Target, a bacterial thioredoxin-dependent peroxiredoxin: MTSLSVGDKAPHFVLPSNDEQEISLLALGGSKIVLYFYPKDDTSGCTAEAINFSSLKADFDEESTILIGISPDSIASHKKFHQKHNLSITLLADESKEVLKSYDVWKEKSMFGKKYMGVVRTTFLIDEKGIIAQIWKPVTLKNHAQSVLKMVKSLKQ

Starting binder, a nanobody: QVQLQESGGGTVQPGGSLKLSCSAAPEYFVEIENNGWFRQAPGQEREFVAGIIESGGITYYADSVKGRFTISRDNAMNAVYLQMNSVKAEDTAVYYCAAGLESLSSYSSKDIAYWGQGTQVTVSS

Modelled complex:
């Protein structure tokens, strides 16, 4: 189990997208990357988060910043979720949970005595050199996408 | 702060049915991952009744209510429900809605919850 901090190199991955393309983190070098981890497609919080990021995609594009969401859902689930809500962001399937574990976001949760495994909602901002520039963990959904955009605009490199 | 509003309490005859509702403002409801219903009879400690975890698709119940009560969540209505069927005298209590926010759903704390003010359910002839 490895905790990540600002200044660390973002763990590498290759994962399939909702468009059935293989997305390599290394191949995205030269752009800033917003990488957000969420628990499950088409739940209330995850839907709000995805819609909010999608609504700001053009603003992120102007900042040379790629938006990527990752969850343990299947490609098929991501396709449905993406189409249902007319999302404009890329969603990556991590069914094995290996990437979720490498980013230290797959955790045991507990509520009312019931224990279950789940994703801690977390957002990483990765700079053009693949270095973590900011971490939101856990994410509070209110104004989150706009807060991330503000941070992107504040980066000097 | 999260403000949970229960409704639907009242008097019901033994064997009857009642549906409780719990709602929150939309901006807080979207952050609620875990919901629960608890109840407290006079002179008793508050006891768990039912829970629902949205991201896991999990519902779970106290043994005393299994098969009679059903918890559900309606995201369009920003509400969580407790359907109480085949009610018994022992179900008489103040029923409390509880919510665990995802941002506060601690992987290190079991006590973080927001509570409603409660709604009285009375089972009597």
């Amino acid at each position: 189990m490895t905790s990540l901090s600002v200044g660390d190199k973002a763990p590498h991955f290759v994962l399939p997208s909702n468009d059935e393309q293989e997305i390599s983190l290394l191949a995205l070098g030269g752009s800033k990357i917003v990488l957000y981890f969420y628990p499950k497609d088409d739940t209330s919080g995850c839907t709000a988060e995805a819609i909010n990021f999608s609504s700001l995609k053009a603003d992120f594009d102007e900042e040379s910043t790629i938006l990527i969401g990752i969850s343990p859902d299947s490609i098929a689930s991501h396709k449905k979720f993406h189409q249902k809500h007319n999302l404009s962001i890329t969603l990556l399937a991590d069914e094995s949970k290996e990437v979720l574990k490498s980013y230290d976001v797959w955790k045991e949760k507990s509520m009312f005595g019931k224990k279950y495994m789940g994703v801690v909602r977390t957002t990483f901002l990765i700079d053009e050199k693949g270095i973590i520039a900011q971490i939101w963990k856990p994410v509070t959904l209110k104004n989150h996408a706009q807060s991330v955009l503000k941070m992107v605009k504040s980066l000097k490199q | 702060q999260v403000q949970l509003q229960e409704s639907g309490g009242g008097t019901v005859q033994p064997g009857g049915s009642l549906k409780l509702s719990c709602s929150a403002a939309p901006e807080y409801f979207v952050e609620i991952e875990n919901n629960g219903w608890f109840r407290q009879a006079p002179g008793q400690e508050r006891e768990f009744v039912a829970g629902i975890i949205e991201s896991g698709g999990i519902t779970y119940y106290a043994d005393s209510v299994k098969g009679r009560f059903t918890i559900s969540r309606d995201n369009a209505m920003n509400a969580v429900y407790l359907q109480m069927n085949s009610v018994k005298a022992e179900d008489t209590a103040v029923y409390y809605c509880a919510a665990g926010l995802e941002s506060l759903s601690s992987y290190s704390s079991k006590d973080i919850a927001y509570w409603g003010q409660g709604t009285q359910v009375t089972v009597s002839s």

The target belongs to a family of enzymes that break down peroxides. Every pose and every outcome here is computed; nothing has been measured in a laboratory. Residues are numbered sequentially along each chain, not by an antibody scheme.

The site combines a helix start at S44 and G45, a strand surface with K109, M111, K114 and Y116, and nearby loops offering T43, F112, R121 and L141. It is rich in positive charge, with greasy and aromatic patches between. In the starting pose, binder E33 pairs with target K109, E102 with R121, and E54 bonds to S44. Binder F38, A98 and A113 rest against F112, while I53 lies along K114 and Y116.

Each candidate below changes the working design, which is replaced only when a candidate is predicted to bind better.

## Candidate 1: N35L/E54Q/A98S

True or false: N35L/E54Q/A98S strengthens binding to the target. In the working design, N35 only grazes the target's F112, and A98 sits against that same residue. E54 lies against target T43 and hydrogen-bonds to both the side chain and backbone of S44.

Prediction: False; binding gets far weaker, and the working design stays. The model finds no placement it trusts, so there are no new contacts to read. E54Q removes a negative charge, a likely handicap here, but the mutations cannot be separated.

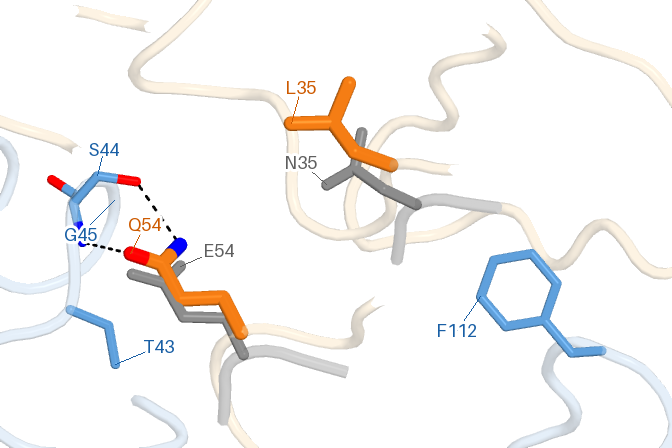
E54Q and N35L near target residues T43, S44, G45 and F112, with the old side chains gray, the new ones orange and the target's residues blue. Dashes in these pictures mark polar contacts in a single prediction; the discussion ignores those that don't recur across predictions.

## Candidate 2: V30L

How does the V30L variant bind compared with the working design? V30 joins the target's G45 through a backbone-to-backbone hydrogen bond.

Prediction: It binds about as the working design does, so V30 stays. L30 rests against target S44 and A48, but the bond to G45 is no longer seen. The larger greasy side chain probably gains packing that offsets this loss.

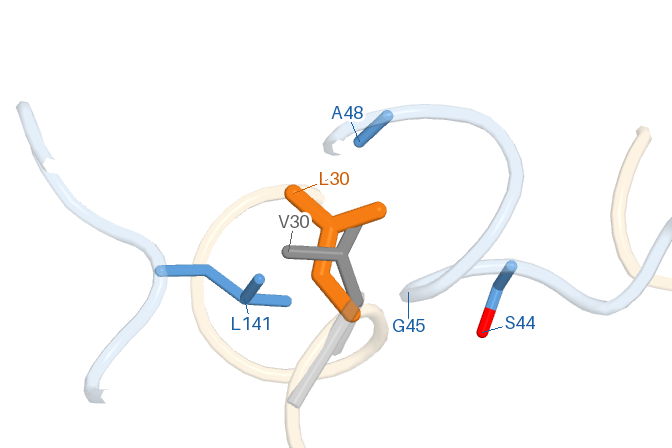
V30L beside target residues S44, G45, A48 and L141.

## Candidate 3: V30L/G56L

What is V30L/G56L likely to do to binding? V30 has its backbone bond to target G45, while G56 has no lasting contact with the target.

Prediction: Likely enhance it; this candidate becomes the working design. L30 now touches target S44 and L141 and keeps the backbone bond to G45. L56 lies against Y116, and binder S103 reaches P138. Since V30L alone changes little, the gain probably depends on G56L, whose greasy side chain suits an aromatic neighbor.

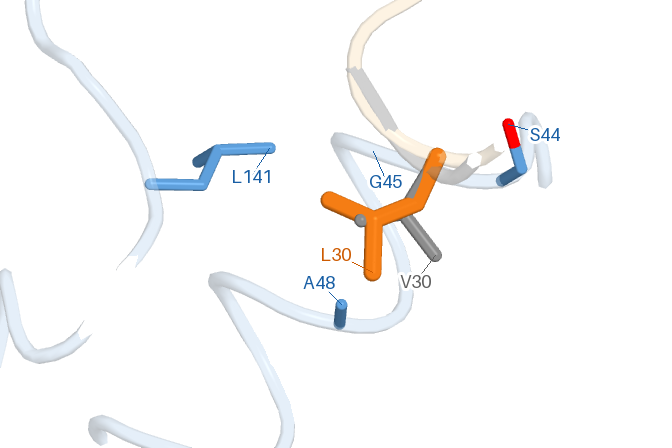
V30L, from the V30L/G56L pair, beside target residues S44, G45, A48 and L141.

## Candidate 4: G36D/E54D

True or false: G36D/E54D strengthens binding to the target. G36 grazes target F112. E54 rests against T43 and bonds to the side chain and backbone of S44.

Prediction: False; binding gets weaker, and the working design stays. D36 gains a salt bridge with target K114 and lies against F112. D54 keeps only its bond to the S44 side chain. Elsewhere, L30 loses its backbone bond to G45 and S103 loses P138. Aspartate is shorter than glutamate, which may explain the lost reach at position 54, though the mutations came together.

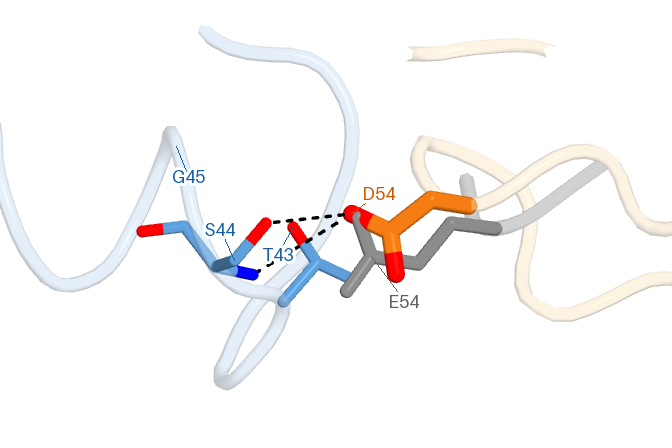
E54D beside target residues T43, S44 and G45.

## Candidate 5: L30V/Y60E

How does the L30V/Y60E variant bind compared with the working design? L30 touches target S44 and L141 and shares a backbone bond with G45. Y60 bonds to the backbone of M111 and lies along K114.

Prediction: It binds more weakly, and the working design stays. V30 keeps S44 and the bond to G45 but loses L141, as expected of a smaller side chain. E60 forms a salt bridge with target K114, yet that added charge pair does not rescue the candidate. Binder S103 also loses P138. The two mutations' shares of the loss remain unknown.

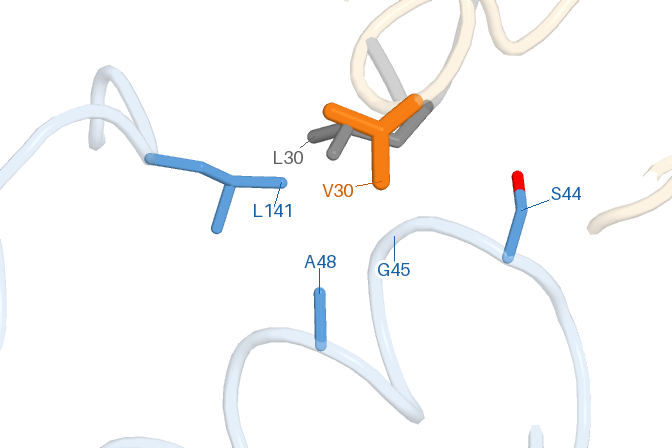
L30V beside target residues S44, G45, A48 and L141.

## Candidate 6: Y60L

What is Y60L likely to do to binding? Y60 bonds to the backbone of target M111 and rests on K114.

Prediction: Likely enhance it; Y60L joins the working design. L60 keeps K114 but gives up the bond to M111. Around it, binder E33 swaps its salt bridge from target K109 to R121 and settles against G45, while the backbone of L30 bonds to S44. N34 loses its bond to Y116, and A98 loses F112. These mixed changes do not clearly explain the gain.

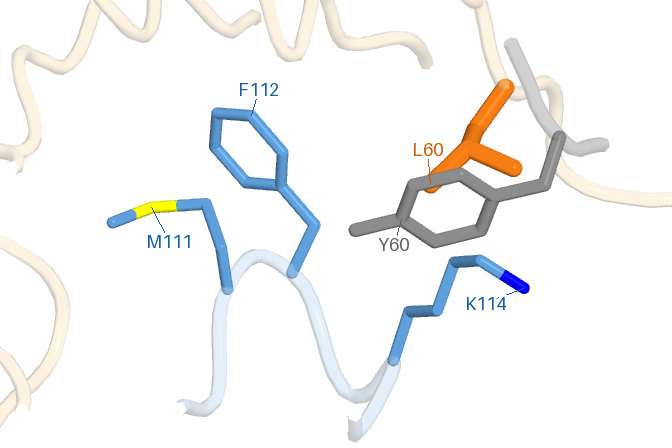
Y60L beside target residues M111, F112 and K114.

## Candidate 7: E33D/Y107E

True or false: E33D/Y107E strengthens binding to the target. E33 now forms a salt bridge with target R121, hydrogen-bonds to T43 and to the backbone of G45 and C46, and lies against G45. Y107 covers V120, K137 and P138.

Prediction: False; binding gets far weaker, and the working design stays. D33 holds nothing on the target, and E107 merely brushes S110. Aspartate keeps the negative charge of glutamate but is shorter, so reach probably matters at position 33. Y107E may contribute as well.

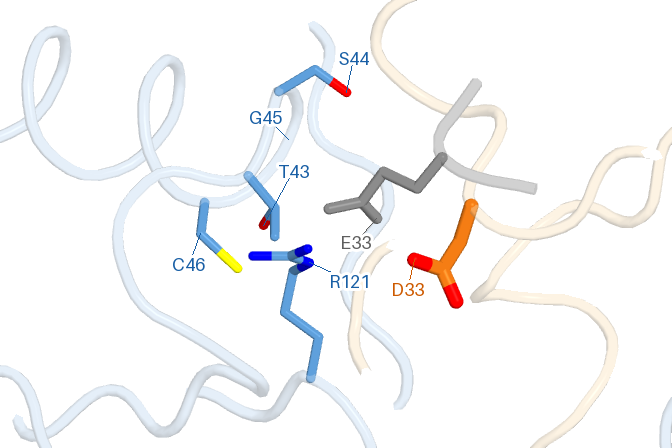
E33D beside target residues T43, S44, G45, C46 and R121.

## Candidate 8: E31Y/I58W/Y107D

How does the E31Y/I58W/Y107D variant bind compared with the working design? E31 touches target L141 and bonds to the backbone of K142. I58 rests on K114, and Y107 covers V120, K137 and P138.

Prediction: It binds about as the working design does, which therefore stays. Y31 spreads over target A48, L141 and K142, W58 only skims K114, and D107 has no lasting contact. Binder S103 gains a backbone bond to S110, while I53 and L56 lose K114. The broad aromatic surface of Y31 may offset losses elsewhere, but no single mutation can be judged.

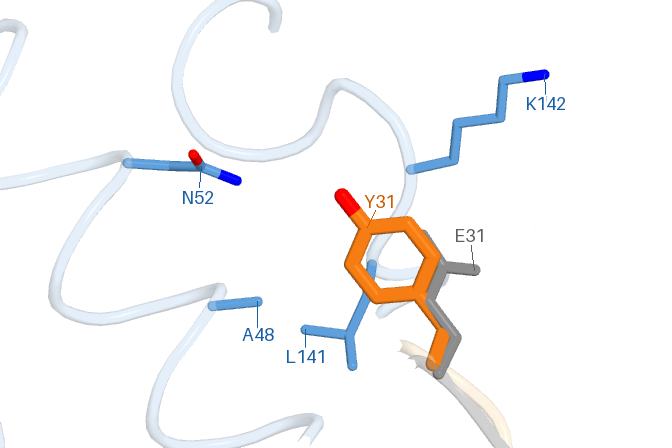
E31Y beside target residues A48, N52, L141 and K142.

## Candidate 9: G51A/I52S/S103T

What is G51A/I52S/S103T likely to do to binding? G51 and I52 each graze target F112, and S103 bonds to the backbone of V139.

Prediction: Likely diminish it, by a large margin; the working design stays. A51 still grazes F112, but S52 loses it. T103 skims P138, V139 and T140 without the former bond. Binder L30 also loses its backbone bonds to S44 and G45. Trading greasy I52 for a polar serine near F112 is a plausible weakness, though not an isolated one.

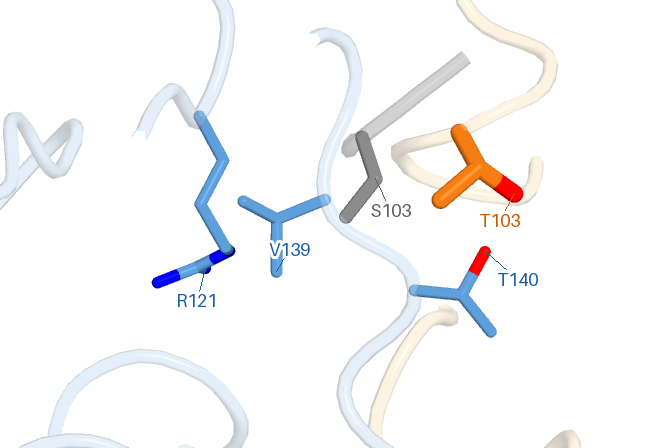
S103T beside target residues R121, V139 and T140.

## Candidate 10: L30K/G36R/L60I

True or false: L30K/G36R/L60I strengthens binding to the target. L30 rests on target S44 and makes backbone bonds to S44 and G45. G36 grazes F112, and L60 lies along K114.

Prediction: False; binding gets far weaker, and the working design stays. No reliable pose emerges, so the new side chains cannot be placed. K30 and R36 add positive charge facing a lysine-rich surface, and repulsion is a likely part of the problem.

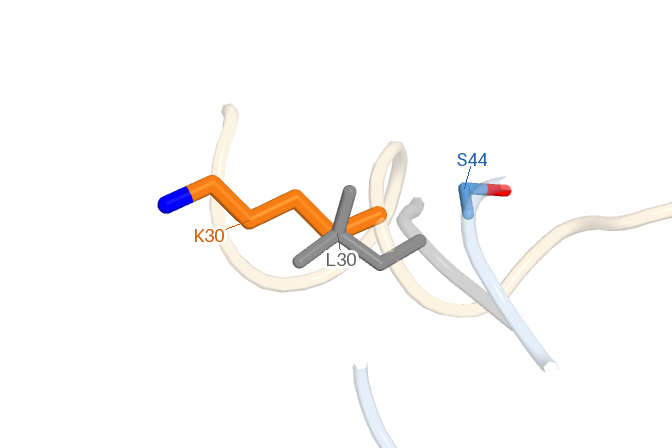
L30K beside target residue S44.

## Candidate 11: L56D/L60E/L101I

How does the L56D/L60E/L101I variant bind compared with the working design? L56 rests on target K114 and Y116, L60 on K114, and L101 grazes M111.

Prediction: It binds far more weakly, and the working design stays. D56 gains a salt bridge with target K109 and a hydrogen bond to Y116, while E60 still lies along K114. I101 loses M111. The whole pose shifts, costing L30 its backbone bonds to S44 and G45. Opposite charges do meet here, but they apparently do not repay the loss of greasy surface and the shift.

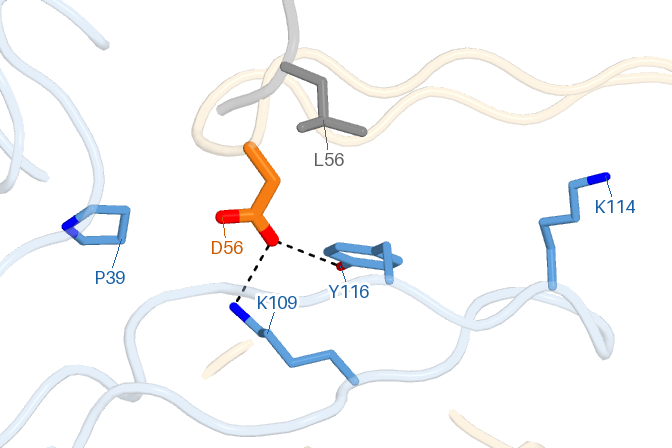
L56D beside target residues P39, K109, K114 and Y116.

## Candidate 12: I53A/S106T

What is I53A/S106T likely to do to binding? I53 nestles among target M111, F112, K114 and Y116. S106 lightly brushes K107, E108 and V120.

Prediction: Likely diminish it, by a large margin; the working design stays. The model offers no dependable pose. Alanine is much smaller than isoleucine and probably cannot fill the same space, although S106T has not been ruled out as a cause.

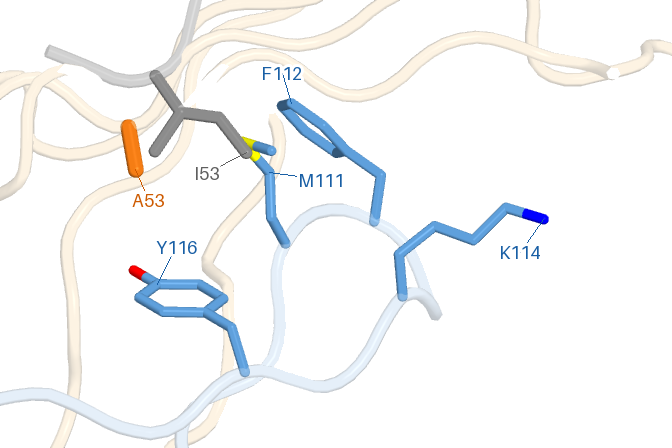
I53A beside target residues M111, F112, K114 and Y116.

## Candidate 13: L60Y/S106A/D111E

True or false: L60Y/S106A/D111E strengthens binding to the target. L60 lies along target K114, and S106 brushes K107, E108 and V120. D111 rests on M111 and bonds to the backbone of F112.

Prediction: True, binding improves, and all three mutations enter the working design. Y60 stays on K114, and A106 still makes only light contact. E111 bonds to the S110 side chain and to the backbone of F112 and G113, while resting on S110 and M111. Binder E33 returns from R121 to K109 and Y116. The longer reach of E111 is a likely contributor, but the gain belongs to the set.

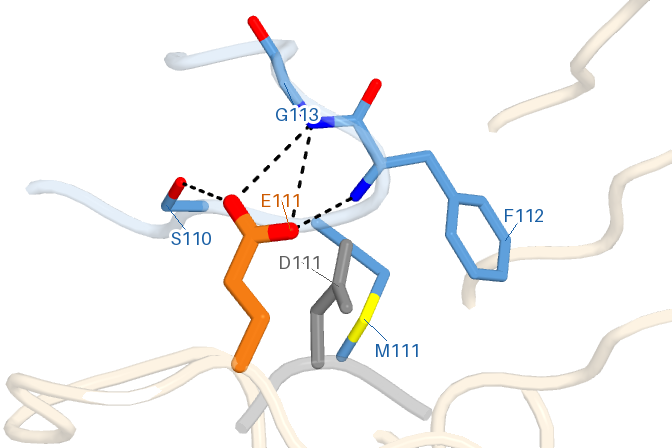
D111E beside target residues S110, M111, F112 and G113.

## Candidate 14: E33G/G36S/Y107E

How does the E33G/G36S/Y107E variant bind compared with the working design? E33 pairs with target K109 and both bonds to and rests on Y116. G36 grazes F112. Y107 covers K107, V120 and K137, and bonds to K137.

Prediction: It binds far more weakly, and the working design stays. G33 and E107 hold nothing on the target, while S36 settles against F112. Glycine has no charged side chain to pair with K109, a likely cost, but Y107E removes contacts too.

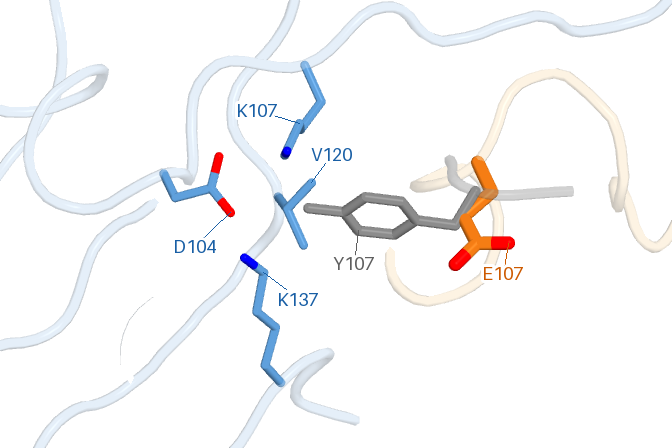
Y107E beside target residues D104, K107, V120 and K137.

## Candidate 15: A98I/S103I/E111L

What is A98I/S103I/E111L likely to do to binding? A98 rests on target F112 and S103 on P138. E111 bonds to S110 and to the backbone of F112 and G113, and lies against S110 and M111.

Prediction: Likely diminish it, by a large margin; the working design stays. I98 keeps F112, I103 only skims E108, and L111 retains just M111. Binder E102 also loses its salt bridge with R121. Leucine's side chain cannot hydrogen-bond, so E111L probably hurts, though its share is unknown.

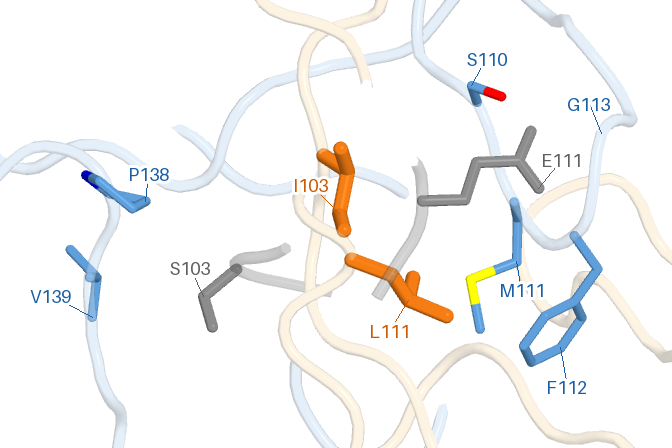
E111L and S103I near target residues S110, M111, F112, G113, P138 and V139.

## Candidate 16: G36D/S103T

True or false: G36D/S103T strengthens binding to the target. G36 grazes target F112, and S103 rests on P138.

Prediction: False; binding gets weaker, and the working design stays. D36 lies against F112 and forms a salt bridge with K114. T103 gives up P138 and skims V139 and T140, while F48 loses F112. The attraction between D36 and K114 seems not to cover the losses, but the contacts leave the cause open.

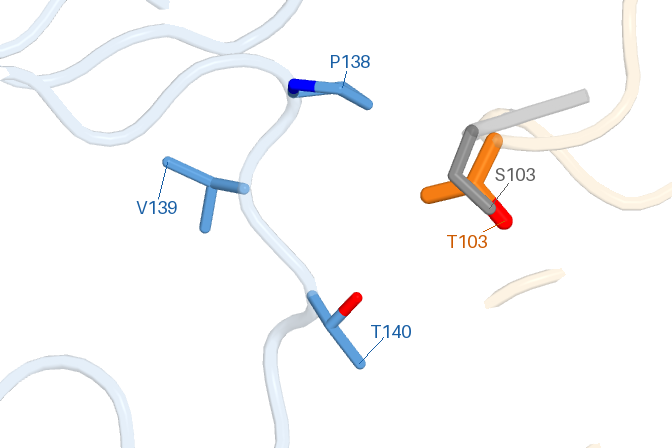
S103T beside target residues P138, V139 and T140.

## Candidate 17: L30H/N34I/N35V

How does the L30H/N34I/N35V variant bind compared with the working design? L30 rests on target S44 and L141 and shares a backbone bond with G45. N34 touches M111 and F112 and bonds to Y116. N35 grazes F112.

Prediction: It binds far more weakly, and the working design stays. H30 keeps the old contacts and adds G45 and A48. I34 still touches M111 and F112 but loses the bond to Y116, and V35 grazes F112 as before. Replacing a polar side chain with a greasy one at position 34 is a likely cost, though not a proven one.

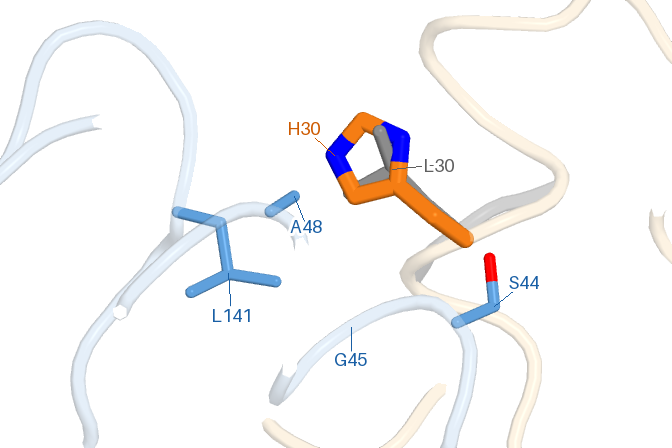
L30H beside target residues S44, G45, A48 and L141.

## Candidate 18: F29R/G100P

What is F29R/G100P likely to do to binding? F29 grazes target S44, and G100 grazes M111 and F112.

Prediction: Likely diminish it, by a large margin; the working design stays. R29 loses S44, while P100 rests more firmly on M111 and F112. Binder E33 turns to R121 and loses Y116, and L30 loses S44. Arginine brings positive charge to an already positive site, which may hurt, but the effects of the two mutations are not separated.

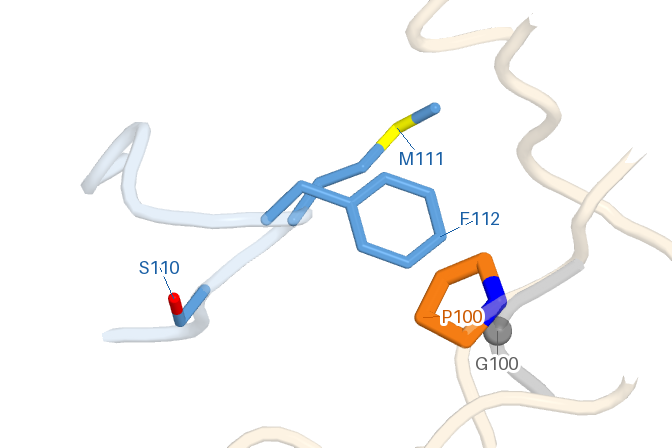
G100P beside target residues S110, M111 and F112.

## The final design

The last working design is the overall best. It carries V30L/G56L/S106A/D111E relative to the start, with Y60 restored, and is predicted to bind far better than the starting design.

Final binder: QVQLQESGGGTVQPGGSLKLSCSAAPEYFLEIENNGWFRQAPGQEREFVAGIIESLGITYYADSVKGRFTISRDNAMNAVYLQMNSVKAEDTAVYYCAAGLESLSAYSSKEIAYWGQGTQVTVSS

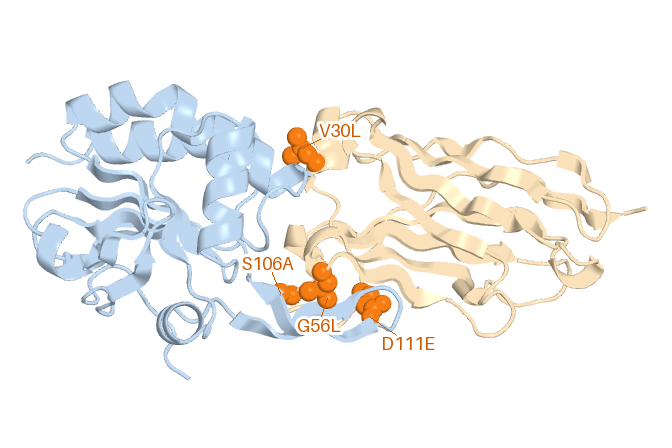
The whole final complex, with the target pale blue, the binder pale orange and the side chains that differ from the start shown as orange spheres.

## What this target wants from a binder

The predictions favor a mix of well-placed acids and greasy side chains. E33 faces target K109 and Y116, E102 pairs with R121, and E54 bonds to S44. Shortening or removing E33, or altering E54, appears only in weaker candidates, always alongside other mutations. At position 111, glutamate belongs to an improved set and leucine to a much weaker one.

Greasy side chains suit positions 30, 53 and 56. L30 lies against S44 and L141, while I53 and L56 rest on Y116. Position 60 is more flexible: leucine and tyrosine each appear in an improvement, depending on the surroundings, whereas glutamate appears only in weaker candidates.

N34 combines contact with M111 and F112 and a bond to Y116, so a polar side chain seems sensible there. Small A98 against F112 and S103 beside P138 are also best left alone on present evidence. Y107 covers K107, V120 and K137; glutamate there accompanies large losses, but aspartate occurs in a candidate predicted to be about equal, so the need for tyrosine is uncertain.

Avoid adding positive charge to the binder's face, and do not assume that a new salt bridge will help. Acids at positions 36, 56 and 60 find lysines, yet every candidate carrying them is predicted to be weaker. Most of these mutations were tried in company, so single changes would be the clearest next test.